# Fitting a minibinder to a Planctomycetota phosphoesterase

A phenylalanine, flanked by an aspartate and a leucine, marks the end of a helix in the target, a phosphoesterase from a Planctomycetota bacterium. The binder is a helical protein of 81 residues. Every structure and binding effect described here comes from computation, not measurement.

Target sequence: MGQIIGVLSDSHGRWQRTRAAITALASRGATRFVHLGDVGSEQVLDMFAGLEATVVFGNCDDEKPLHRYADFLGIEIKHPVGVVKCGDKRIGVTHGHLPEAIDFLLGEHVDYLLSGHSHEAHDQRVGSTRCMNPGALDRARRFTVLLLEPETGAAEWIEVDECDAL

Starting binder: MEDELVRIFRERMEEFLRRYRRERVNFREFRNFLRRAYEYFEKNVRSKEQERKARREMFEFRRFIRRNGFFFDRDFFRFDR

The starting binder has no reliable modelled position on the target. Each trial makes substitutions in the parent sequence, meaning the best design so far.

## Trial 1

What happens with F30M and L34F together in the binder's second helix?

Prediction: The variant is a poorer predicted binder. Neither it nor the parent sequence docks convincingly, so no contacts explain the decline, and neither substitution can be singled out.

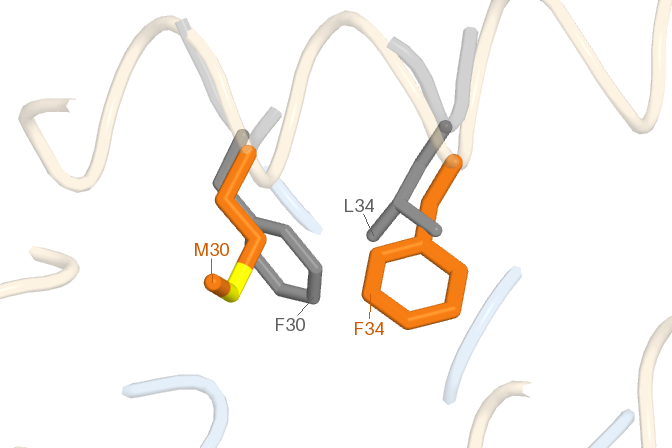
F30M and L34F, with old side chains gray and new ones orange; target residues, blue in these close-ups, are too distant to appear. Only one of the repeated predictions is pictured each time, with dashes for its possible hydrogen bonds; the text goes by what most predictions agree on, which may be fewer bonds.

## Trial 2

How does F27Q in the second helix fare alongside E51Y in the third?

Prediction: The pair comes out behind in the prediction. An aromatic ring is lost at one position and gained at the other, but the binder's placement remains too uncertain to suggest a cause.

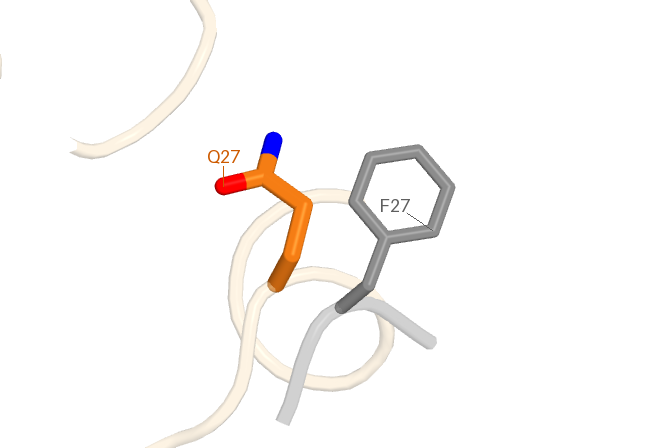
F27Q, with no target residue near enough to draw.

## Trial 3

What does F79G do in the loop at the binder's tail?

Prediction: It is favored by the calculation and enters the parent sequence. The binder now settles on the target, although Gly79 makes no consistent contact. The benefit is presumably indirect, perhaps from a less bulky, more flexible tail.

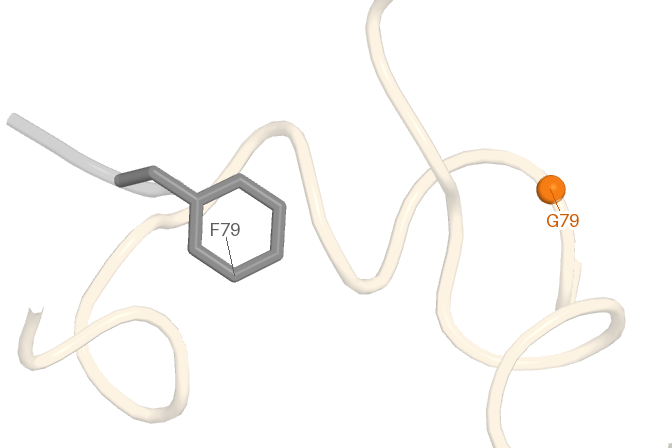
F79G, with no target residue in range.

## Trial 4

What follows from E51D, which shortens an acid in the third helix?

Prediction: The variant is predicted to bind worse. Binder Glu51 lies near the like-charged target Asp71, while Asp51 has no lasting contact. Binder Phe30 and Leu34 gain packing on target Ala49 and Leu73, and binder Ile65 leaves target Gly50. Aspartate's weaker preference for helices may outweigh any relief from repulsion.

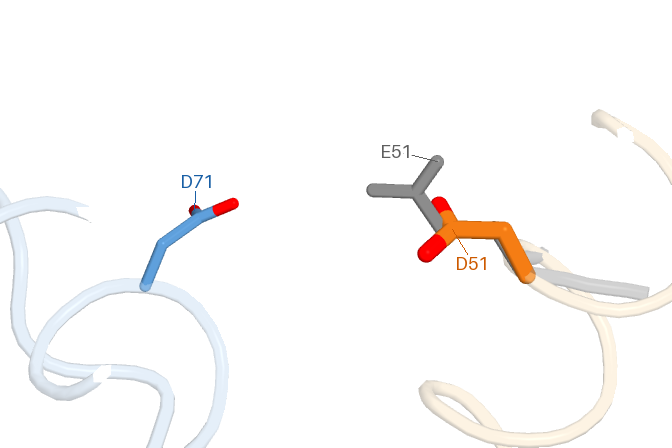
E51D and target Asp71.

## Trial 5

How does the second helix respond to Y38D?

Prediction: The design comes out far behind in the prediction. Binder Tyr38 rests against target Tyr69 and Phe72, and with aspartate there the binder loses its defined placement. A short, charged side chain is probably a poor partner for two aromatic rings.

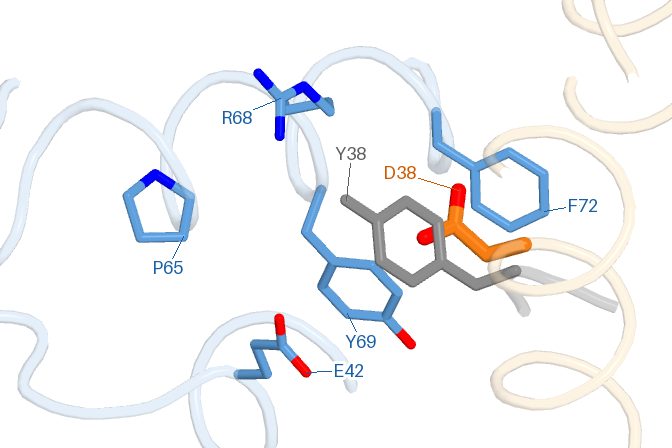
Y38D with target Glu42, Pro65, Arg68, Tyr69 and Phe72.

## Trial 6

And what of Y38L, a hydrophobic residue at the same position?

Prediction: The calculation disfavors it, though less sharply than aspartate. The docking again becomes unreliable, suggesting that covering target Tyr69 and Phe72 takes tyrosine's reach or flat shape as well as hydrophobicity.

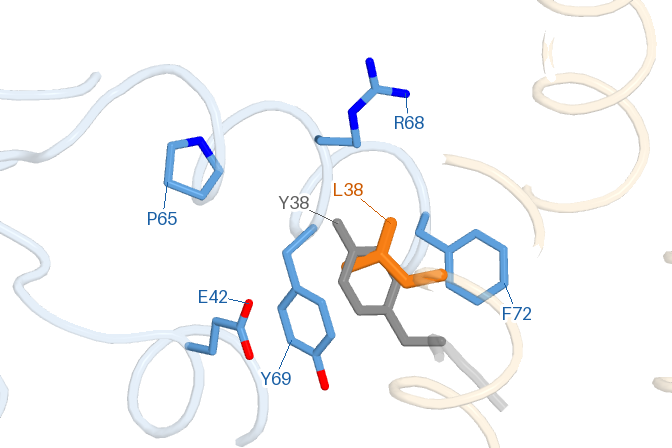
Y38L with target Glu42, Pro65, Arg68, Tyr69 and Phe72.

## Trial 7

What is the effect of E51S, which removes a negative charge?

Prediction: This is a far poorer predicted binder. The acid near target Asp71 is gone, but so is any dependable binding position. Contacts do not explain this, though serine, like aspartate, supports a helix less well than glutamate.

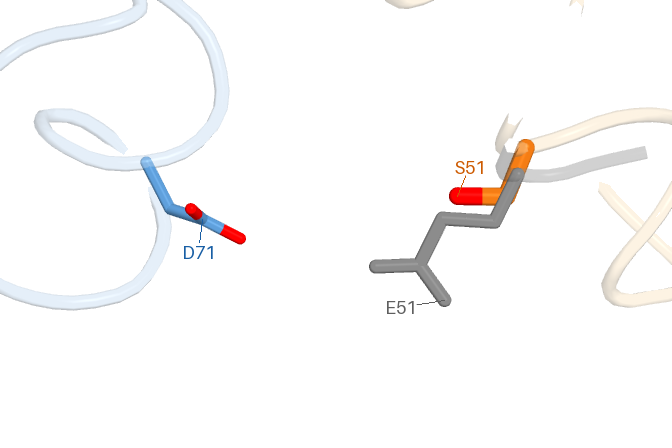
E51S and target Asp71.

## Trial 8

How does R62L play out in the third helix?

Prediction: It comes out ahead in the prediction and is carried forward. Binder Arg62 hydrogen-bonds to the backbone of target Leu51, Leu73 and Gly74, whereas Leu62 nestles against target Ala49 and Leu73.

Binder Arg66 moves from target Glu52 to Leu51 and gains hydrogen bonds to the backbone of Met47 and Ala49. Binder Met58 and Ile65 lose their contacts with target Leu73 and Gly50. Leucine seems to suit this nonpolar patch while Arg66 satisfies nearby backbone groups.

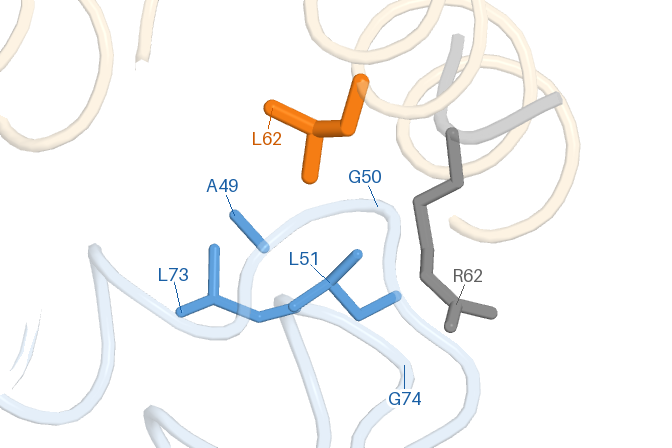
R62L with target Ala49, Gly50, Leu51, Leu73 and Gly74.

## Trial 9

What does F77E change in the fourth helix?

Prediction: Predicted binding is about the same, and the parent sequence stands. Binder Phe77 lies against target Arg19, which Glu77 only grazes despite its opposite charge. Binder Phe27, Phe30 and Arg31 pick up contacts with target Arg19, Ala49 and Asp46, respectively, while binder Arg55 loses its salt bridge to target Asp71. These changes may cancel out.

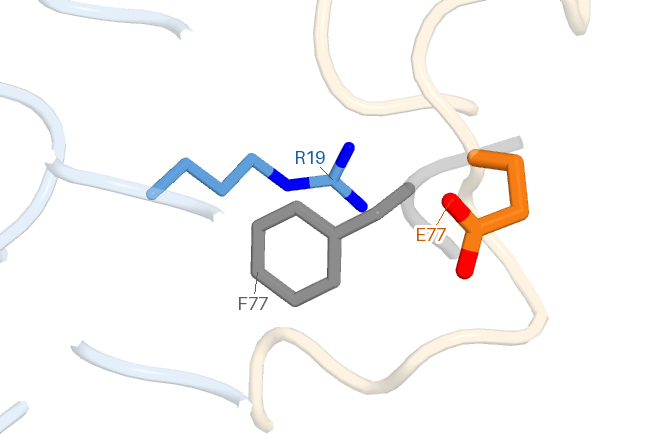
F77E and target Arg19.

## Trial 10

Where does Y38E, with its longer acidic side chain, leave the design?

Prediction: The variant is predicted to bind worse. Glu38 still reaches target Tyr69 and Phe72 but lacks tyrosine's contact with target Arg68, and the salt bridge from binder Glu42 to Arg68 disappears. With aspartate and leucine also behind, the ring itself appears to matter.

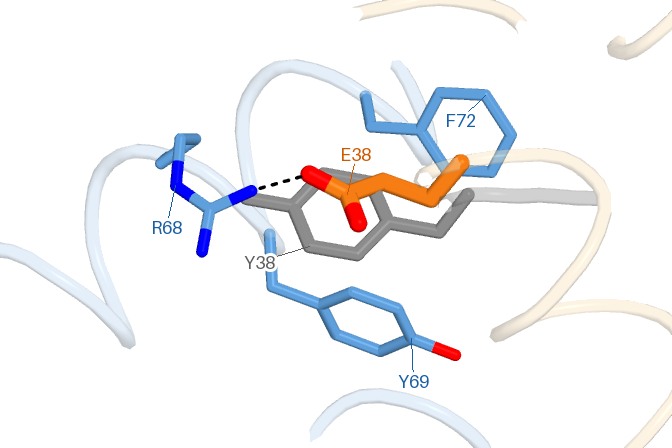
Y38E with target Arg68, Tyr69 and Phe72.

## Trial 11

What comes of L34M in the second helix?

Prediction: The calculation finds little difference, so leucine stays. Binder Leu34 sits against target Asp46, while the more flexible Met34 merely brushes target Tyr69, Phe72 and Leu73. Either hydrophobic side chain seems tolerable.

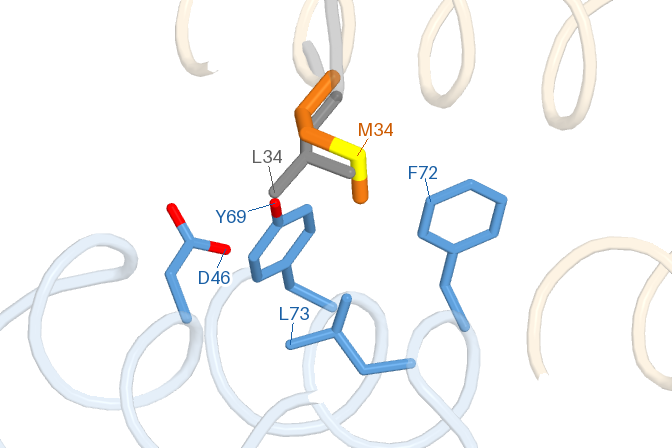
L34M with target Asp46, Tyr69, Phe72 and Leu73.

## Trial 12

How does F9Y, adding a hydroxyl in the first helix, compare?

Prediction: The substitution is disfavored by the calculation. Both rings touch target Phe72, so the contacts offer no explanation. The hydroxyl may simply lack a polar partner.

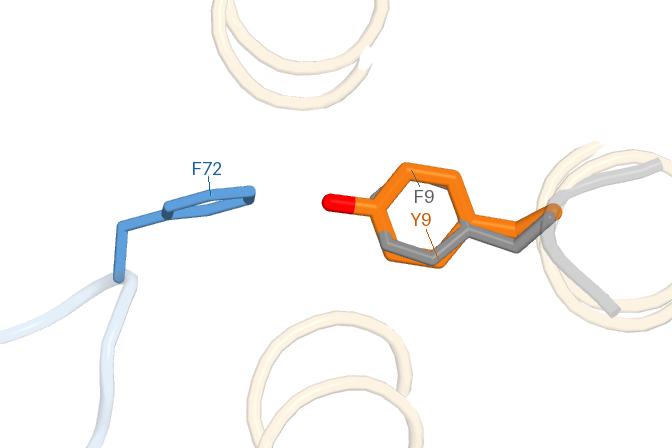
F9Y and target Phe72.

## Trial 13

What do F27Y in the second helix and F59Q in the third do together?

Prediction: They give a better predicted binder, which becomes the parent sequence. Binder Tyr27 keeps phenylalanine's packing on target Trp15 and Met47, and now also touches and hydrogen-bonds to target Asp46. Binder Phe59 only skims target Leu73, whereas Gln59 lies against target Gly74. Binder Arg31 also gains a hydrogen bond to target Tyr69.

A hydroxyl plausibly suits the border between a hydrophobic patch and an acid, but neither substitution is tested alone, so the credit belongs to the pair.

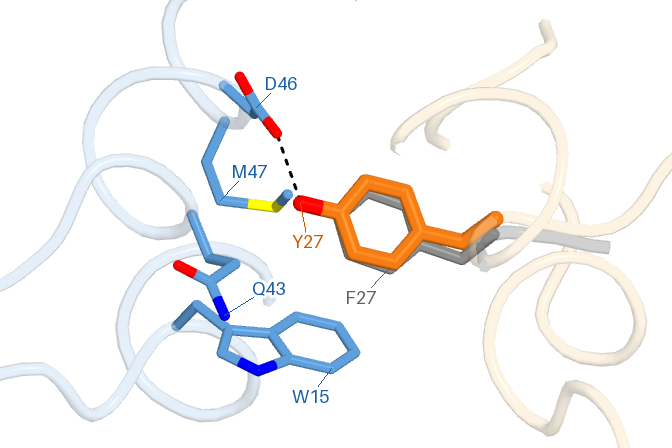
F27Y with target Trp15, Gln43, Asp46 and Met47.

## Trial 14

How does R31I affect the second helix's contact with the target?

Prediction: The variant is predicted to bind far worse. Binder Arg31 forms salt bridges with target Glu42 and Asp46, touches Gln43 and hydrogen-bonds to Tyr69. Ile31 merely rests on Asp46.

The binder shifts, and its Tyr27 loses target Trp15 and Asp46. A new salt bridge from binder Arg35 to Asp46, and packing of binder Phe30 and Leu34 on target Ala49 and Leu73, fail to compensate. Arg31 appears to anchor the helix on this acidic patch.

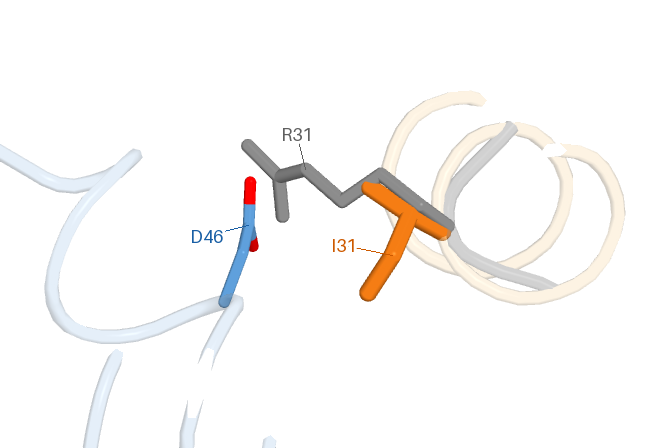
R31I and target Asp46.

## Trial 15

What results from E42R, a charge reversal in the binder's second helix?

Prediction: It falls behind in the prediction. Binder Glu42 pairs with target Arg68, which Arg42 hardly touches, probably because like charges repel. Binder Arg31 also loses its bonds to the target's own Glu42 and Tyr69.

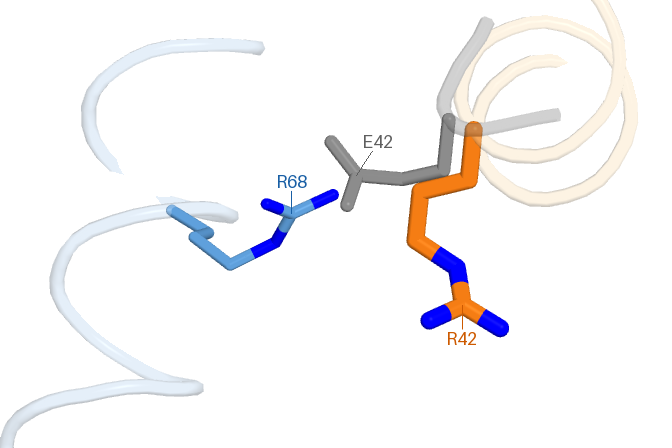
Binder E42R and target Arg68.

## Trial 16

How does L62I, a swap between isomers, turn out?

Prediction: Isoleucine makes a poorer predicted binder. Both residues contact target Ala49 and Leu73, but binder Arg55 trades its salt bridge with target Asp71 for packing on target Phe72, and binder Glu51 no longer lies close to Asp71. Branching nearer the backbone may nudge the third helix.

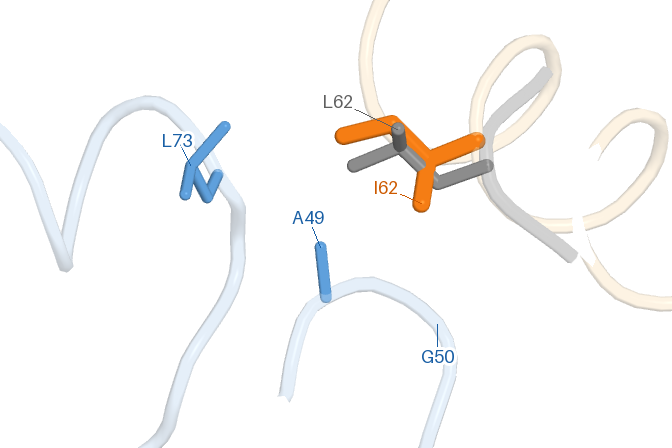
L62I with target Ala49, Gly50 and Leu73.

## What does this target want from a binder?

The best design carries F27Y, F59Q, R62L and F79G. It is predicted to bind far better than the start, with a confidently modelled interface.

Final binder: MEDELVRIFRERMEEFLRRYRRERVNYREFRNFLRRAYEYFEKNVRSKEQERKARREMQEFLRFIRRNGFFFDRDFFRGDR

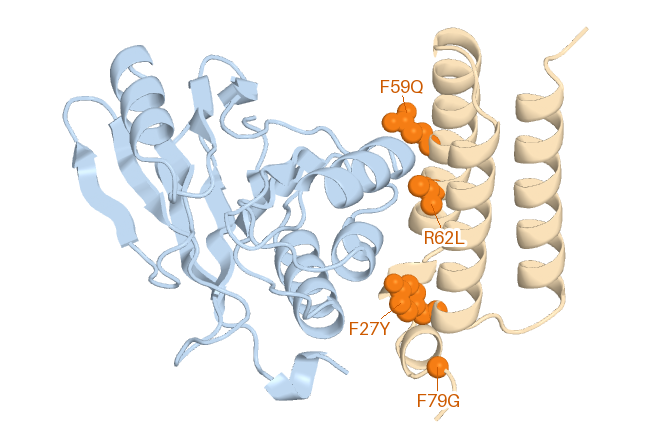
The final complex, with the target pale blue, the binder pale orange and side chains that differ from the start as orange spheres.

The predictions favor hydrophobic cover for target Phe72, supplied by binder Phe9, Tyr38, Phe41 and Met58. Tyrosine outperforms every alternative tried at 38, and phenylalanine beats tyrosine at 9. Beside target Ala49 and Leu73, binder position 62 does better with leucine than with arginine or isoleucine.

They also favor complementary charges, above all binder Arg31 facing target Glu42 and Asp46, along with binder Glu42 facing target Arg68. Binder Tyr27, against target Trp15, Asp46 and Met47, is favored in combination with Gln59. Binder Arg35, Arg55 and Arg66 add polar contacts, and binder Phe71 and Phe72 add packing, though none is tested directly.

The calculations argue against removing the charge at binder position 31, reversing it at 42, replacing the ring at 38 or shortening Glu51, despite its like-charged neighbor. Positions 34 and 77 tolerate the substitutions tried singly, and glycine is preferred to phenylalanine at 79 even without a steady target contact.